# Side-chain substitutions in a minibinder for a CinA C-terminal domain-containing protein

The starting design was a 74-residue, two-helix minibinder set against a CinA C-terminal domain-containing protein. All structures and effects on binding described here were predicted from computer models of the interface, not measured.

Target sequence: MDFQKRVTFEQALPIIQRLRELSQTIATAESCTGGLLAHCLTNVPGASQVFKVGLVTYSNESKSRLLGIPQEIIEEYGAVSAEVAQRMAEGVSQRGGVTFGLATTGFAGPEGGSVDKPVGTVFLAIAQEGKKTEVWREFFSGDRLDFKEKTVEALLERLQDVISHKRAQKNTKND

Starting binder sequence: MKSKKEIEREKEIKEIYAIIGILNDAKDAIRHEMYAIIANGEGNTKEGKERMEKFEKMKEEISEIIEKLNKKLD

Here is the predicted structure of the unmutated complex.
Amino acid sequence: MDFQKRVTFEQALPIIQRLRELSQTIATAESCTGGLLAHCLTNVPGASQVFKVGLVTYSNESKSRLLGIPQEIIEEYGAVSAEVAQRMAEGVSQRGGVTFGLATTGFAGPEGGSVDKPVGTVFLAIAQEGKKTEVWREFFSGDRLDFKEKTVEALLERLQDVISHKRAQKNTKND
Amino acid sequence: MKSKKEIEREKEIKEIYAIIGILNDAKDAIRHEMYAIIANGEGNTKEGKERMEKFEKMKEEISEIIEKLNKKLD
């Protein structure tokens, strides 16, 4: 187990190294991944210079209490939604005082979900200081552990693109 | 009680998700192949870089298909 290298470690290593070089920082707000995103980031030696706080907001109340998400937003859109994912990422970024806020919220299963958002649905978000928050949906078939791992892989892949500027045509903030 | 239109829409949604699942399995397999290139110390060789570029392009093409399918869910 401790000798197995994971795709997520190979993803996290250059992310942590690059953010250290840039003096940039991250925080996580996880629901469906249960802390796995923070775990993968903290596997990298020296992560504490970059990763500052991880919250596992596993209930609607904790999303409201810890991240400042209005309860009525959670009631209107559901906890598994683009709207809540965006607010989770922005909330943890603001409360952590960091450059990037990362969020996951989804249905890991085997219970939950609906026809429109079946088990395996996850919304991901990357909030960046001074920029429009990226929010997107993924779907992964498989059991709970496979879902969590693929979710972290997808988020880290997107984060690498963001910090390497492969997404050069992202909209600028209009504040 | 569901209408015929609602039943047909639900079948379409389930089929779309089934296809997305298959495509994401393919993307995951590609990620693991790309990881193997790096883990073997080949990430900086000419041959390794060429393979990485091909795999990255394949992932991008699959992602574009998934994006179109996601739009059908809206």

Helix 1 of the binder made most of the contacts. Its E10, I13 and Y17 lay against a target loop containing V115, D116 and P118, while its Y17, I20 and N24 met the target strand at F139 and F140. Farther along, binder D25, D28 and R31 faced a target helix bearing K150, E153 and E157, and binder H32 and Y35 rested near target V7. From helix 2 and the tail, K59 reached target E157, and N70, L73 and D74 gathered around target R137.

Each trial was built on and compared with the reference, the best design up to that point. All substitutions were in the binder.

## Trial 1: R31->Y

Binder R31, on helix 1, formed a salt bridge with target E157. With tyrosine in its place, the modelled interface deteriorated sharply. The ring only grazed target V7, Q11 and E153, suggesting that a neutral aromatic could not make up for the lost charge pair.

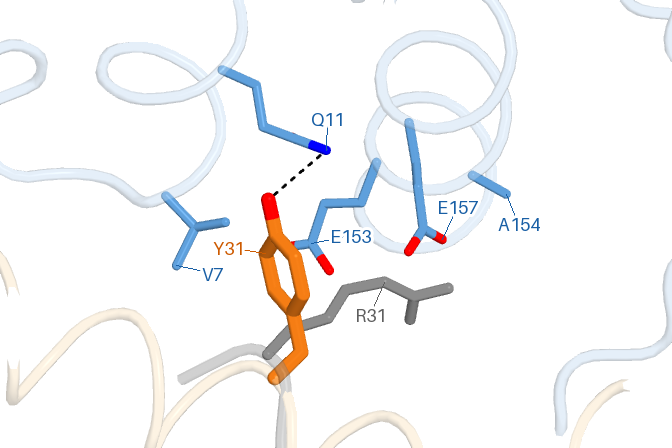
R31->Y near target V7, Q11, E153 and E157, with the old side chain gray, the new one orange and target residues blue. Here and below, any dashes link polar atoms that lie close in one sampled model; the discussion ignores those that don't recur across predictions.

## Trial 2: Y35->A

Binder Y35, late in helix 1, lay against target K5, V7 and E10. The modelled interface improved with alanine, and this design became the reference. A35 still touched target V7 and E10, though not K5. The site may have suited a compact side chain better, and alanine also generally stabilizes helices.

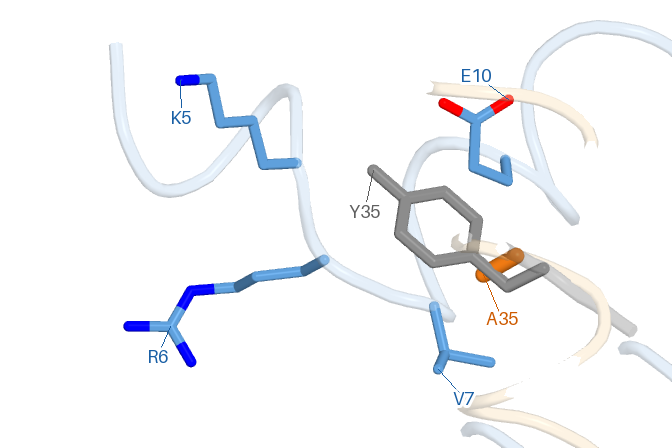
Y35->A beside target K5, V7 and E10.

## Trial 3: I13->V and R31->I

On binder helix 1, I13 touched target V115, while R31 now met target V7 as well as E157. Replacing both brought a large deterioration of the modelled interface. V13 and I31 kept the nonpolar contacts, but the salt bridge vanished. That loss was the likelier cause given trial 1, although the two effects were not separated.

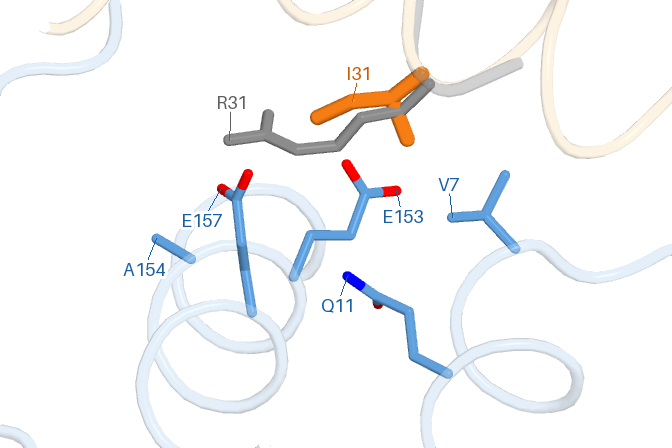
R31->I with target V7, Q11, E153 and E157.

## Trial 4: G21->S

Binder G21, midway along helix 1, only skimmed target F139 and S141. Serine there caused the modelled interface to deteriorate. S21 contacted target F139 and hydrogen-bonded to S141, but binder Y17 lost its packing against target D116. Even a small side chain may have disturbed the seating of the helix.

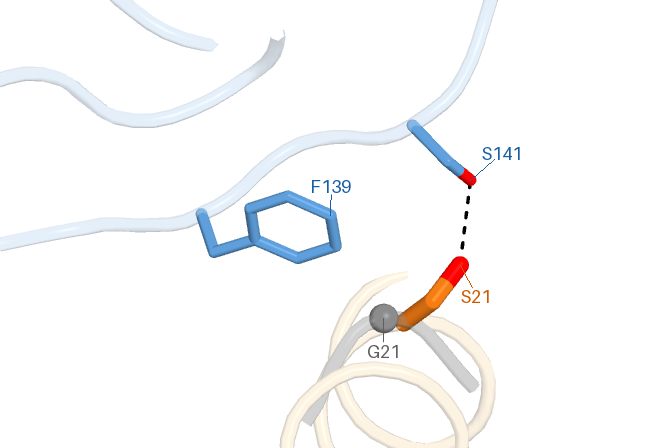
G21->S next to target F139 and S141.

## Trial 5: E10->Y

Binder E10, early in helix 1, leaned on V115 in the target loop. The modelled interface deteriorated when it became tyrosine. The V115 contact persisted and binder Y17 gained a hydrogen bond to target R137, but binder N70, L73 and D74 all lost hold of that arginine. Those indirect losses may have outweighed the gain.

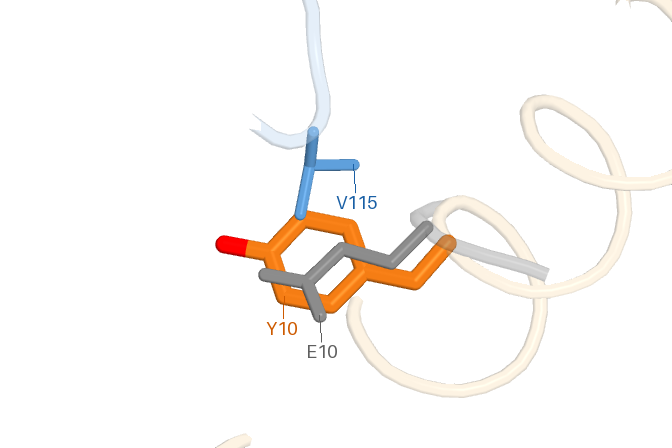
E10->Y against target V115.

## Trial 6: L73->S

Binder L73, at the end of helix 2, rested on target R137. Changing it to serine made the modelled interface deteriorate. S73 found no lasting partner, probably being too short and polar to cover the arginine's hydrocarbon stem. Binder Y17 also lost its packing on target D116, and binder K27 lost a salt bridge to target E157.

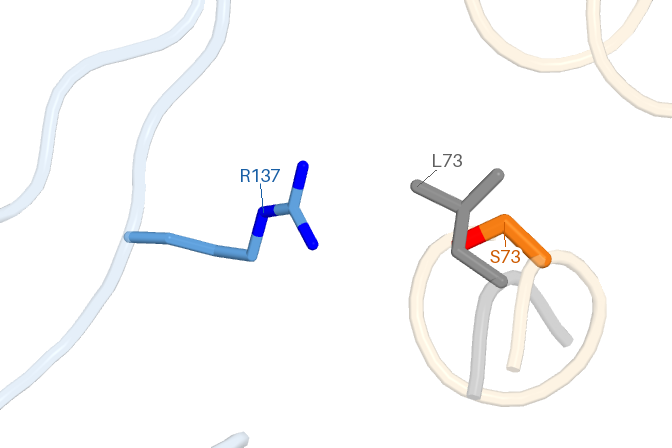
L73->S near target R137.

## Trial 7: Y17->W and K59->R

Binder Y17 hydrogen-bonded to the backbone of target D116 and lay against D116, P118 and F139. On helix 2, binder K59 paired with target E157. Under the two substitutions, the modelled interface deteriorated greatly.

W17 touched target P118, R137 and F139 but lost D116. R59 kept the pairing with target E157, while binder K27 lost its own. Removal of the tyrosine hydroxyl was a plausible cause, but this trial did not isolate it.

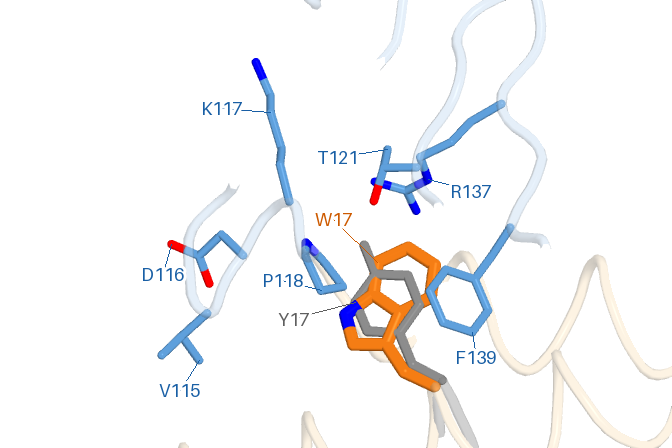
Y17->W among target D116, P118, R137 and F139.

## Trial 8: I20->M

Binder I20, on helix 1, sat against F139 of the target strand. Methionine improved the modelled interface and was carried forward with A35. M20 kept the F139 contact, binder N24 gained a hydrogen bond to target E138, and binder N70 gained one to the backbone of target R137. Binder R31 also settled against target E153. The flexible, unbranched side chain may have let the helices fit more closely along the strand.

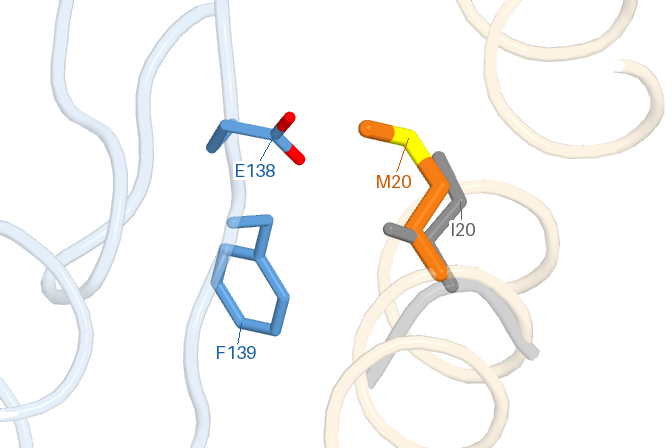
I20->M beside target E138 and F139.

## Trial 9: E10->R and R31->L

Binder E10 touched target V115, and binder R31 by now bridged to target E153 and E157 while resting on V7. Together, the substitutions led the modelled interface to deteriorate. R10 retained V115, but L31 made only glancing contacts. Loss of the charge pairs again offered an explanation, though the share due to R10 remained unknown.

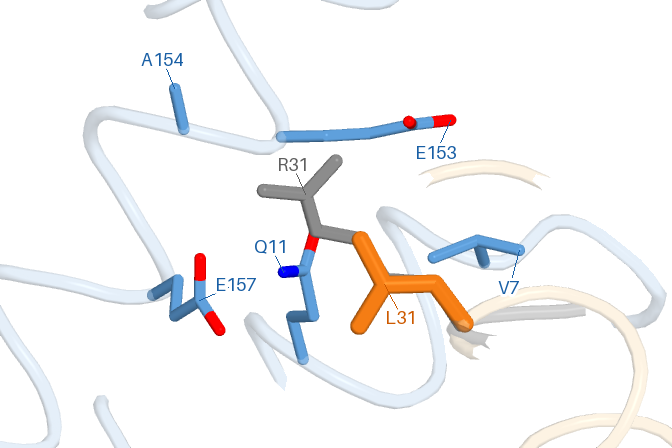
R31->L near target V7, Q11, E153 and E157.

## Trial 10: R51->K

Binder R51, on helix 2, had no persistent contact with the target. Lysine left the modelled interface essentially unchanged, and the reference stood. K51 likewise found no partner, as expected for a conservative exchange away from the binding face.

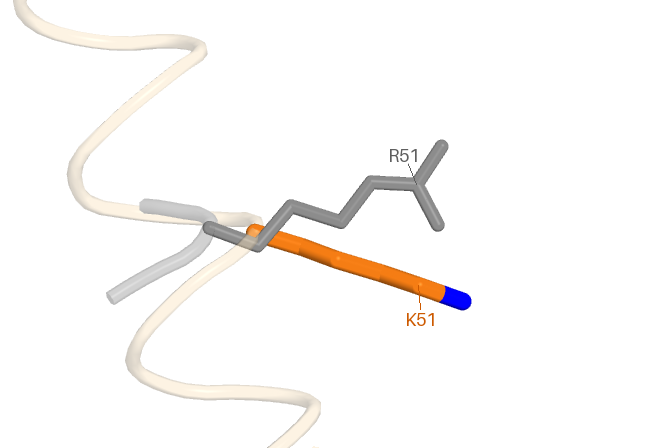
R51->K, with no target residue close enough to be drawn.

## Trial 11: G21->R and R31->Y

Binder G21 lay just within reach of target F139 and S141, and binder R31 engaged target V7, E153 and E157. A severe deterioration of the modelled interface followed the double substitution. The binder could not be placed reliably, so no new contacts could be assigned. Crowding at position 21 may have compounded the loss of charge at 31.

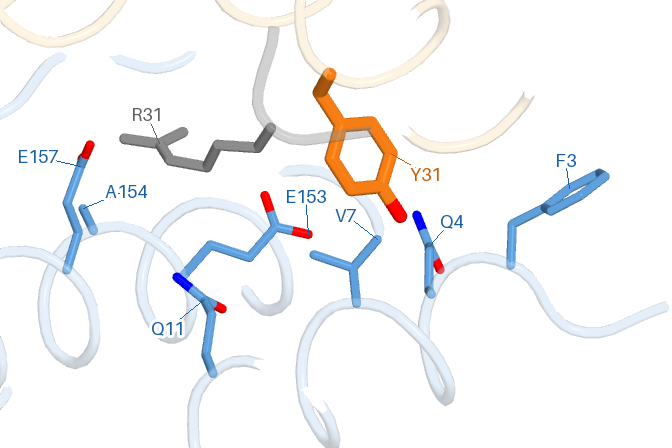
R31->Y with target V7, Q11, E153 and E157 among the surrounding residues.

## Trial 12: K68->E

Binder K68, late in helix 2, had no regular partner on the target. The modelled interface stayed much the same after the charge reversal, which was not retained. E68 also remained out of contact, which probably explained the tolerance.

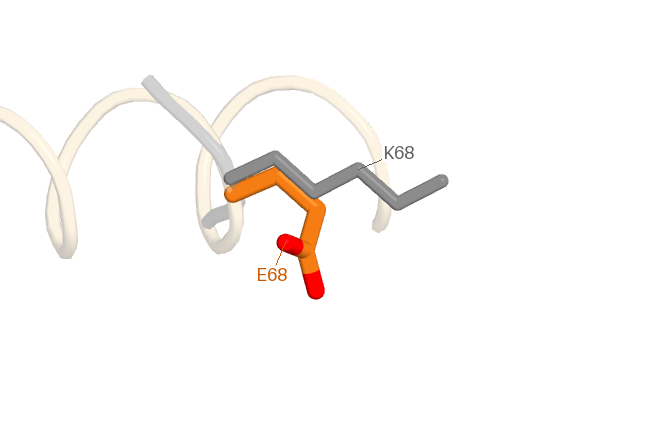
K68->E, with no target residue near enough to show.

## Trial 13: A39->Q and K59->R

Binder A39, toward the end of helix 1, brushed target E10, and binder K59 lay against target E157 in a salt bridge. The pair made no appreciable difference to the modelled interface and was not kept.

Q39 touched target K5 and E10 and hydrogen-bonded to the K5 backbone. R59 bridged to target E157 and D161 but approached the like-charged K166, which may have offset the gains. Its tolerance here pointed further toward W17 as the problem in trial 7.

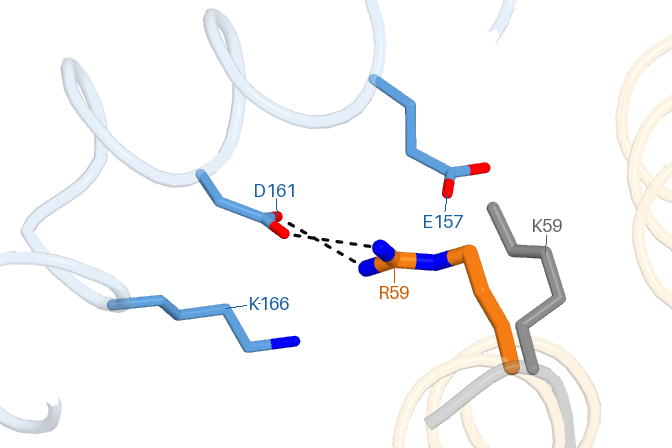
K59->R near target E157, D161 and K166.

## Trial 14: I38->Y

Binder I38, on helix 1, rested against target E10. With tyrosine, the modelled interface held about steady, and the reference remained. Y38 made the same contact, so the larger ring apparently had room but little to add.

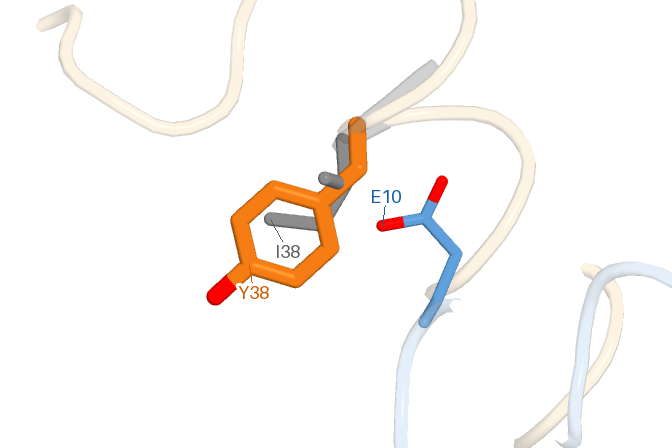
I38->Y beside target E10.

## Trial 15: R31->Y

Binder R31, which touched target V7 and paired with E153 and E157, was changed to tyrosine alone, now alongside A35 and M20. The modelled interface deteriorated steeply. Y31 contacted target V7 and hydrogen-bonded to E157, while binder K59 lost its packing on E157. A neutral hydrogen bond appeared to be a poor replacement for positive charge beside these glutamates.

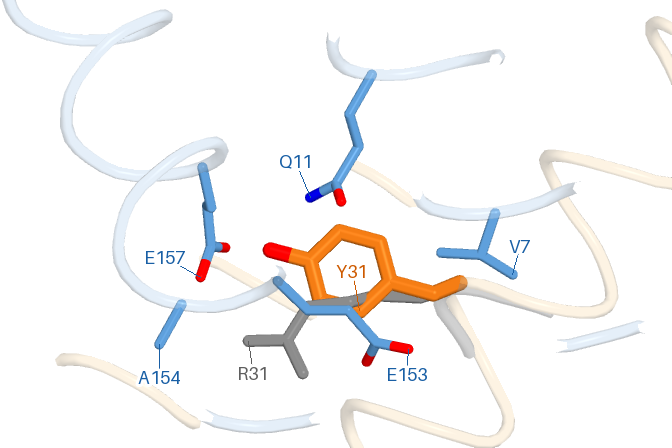
R31->Y facing target V7, E153 and E157.

## Trial 16: I38->K

Lysine replaced binder I38, the neighbor of target E10. Little changed in the modelled interface, so isoleucine stayed. Despite its opposite charge, K38 scarcely reached the glutamate. Taken with trial 14, this suggested a peripheral, permissive position.

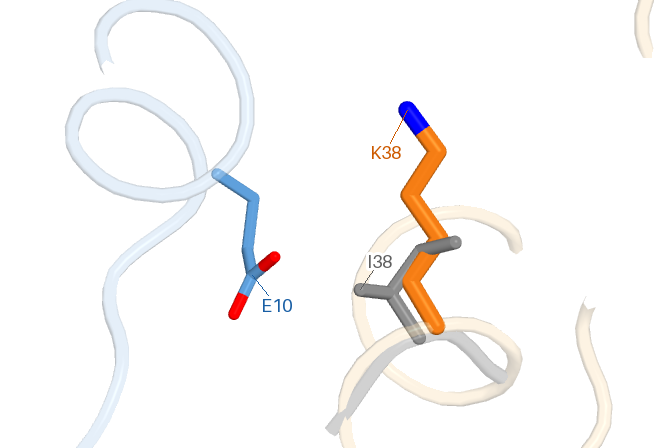
I38->K near target E10.

## Trial 17: I19->E and D28->V

On binder helix 1, I19 had no lasting target contact, while D28 lay against target K150 and close to the like-charged E153. The modelled interface improved, and both substitutions entered the reference.

E19 stayed clear of the target, and binder I13 lost contact with target V115. V28 kept the packing on target K150 without placing a negative charge beside E153. Relief of that repulsion was a reasonable explanation, but replacing a possibly exposed isoleucine with glutamate could also have helped, and neither was tried alone.

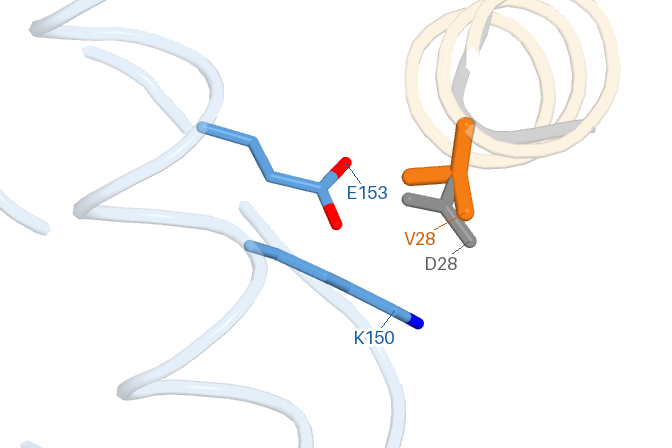
D28->V beside target K150 and E153.

## The final design

The best design came from trial 17 and carried I19->E, I20->M, D28->V and Y35->A. Its modelled interface was greatly improved over the start and was predicted with confidence.

Final binder sequence: MKSKKEIEREKEIKEIYAEMGILNDAKVAIRHEMAAIIANGEGNTKEGKERMEKFEKMKEEISEIIEKLNKKLD

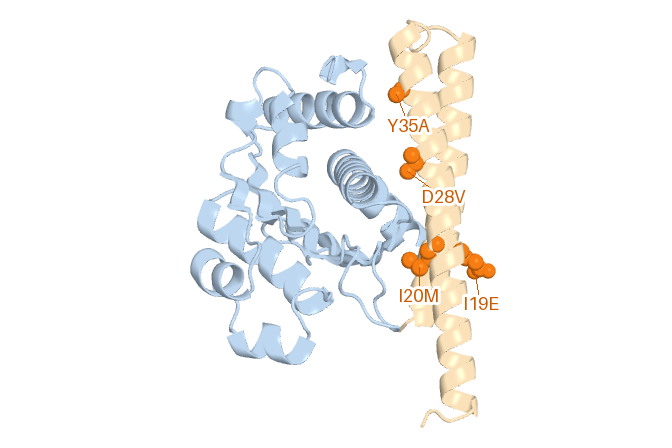
The final complex, with the target pale blue, the binder pale orange and the side chains that differ from the start as orange spheres.

## What the predictions favored for this target

The clearest predicted preference was for arginine at binder position 31, facing target E153 and E157. Every design with a neutral residue there fared worse. Binder K27 and K59 added positive charge around target E157, and binder D25 paired with target K150. Between these charged sites, the models favored nonpolar valine over aspartate at binder position 28, though only in company with E19.

Along the target's loop and strand, the predictions favored a close fit: binder Y17 bonding to the D116 backbone, flexible M20 on F139, and glycine at binder position 21. Binder N24 and N70 supplied hydrogen bonds to the strand, although neither was varied. Binder position 73 did better with leucine than serine against target R137, and position 35 with alanine than tyrosine beside target V7.

The models argued against removing the charge at binder position 31, enlarging 21, putting tyrosine at 10 and, less certainly, putting tryptophan at 17. Binder positions 38, 51 and 68 tolerated the changes tried, and added contacts alone did not ensure a better predicted interface.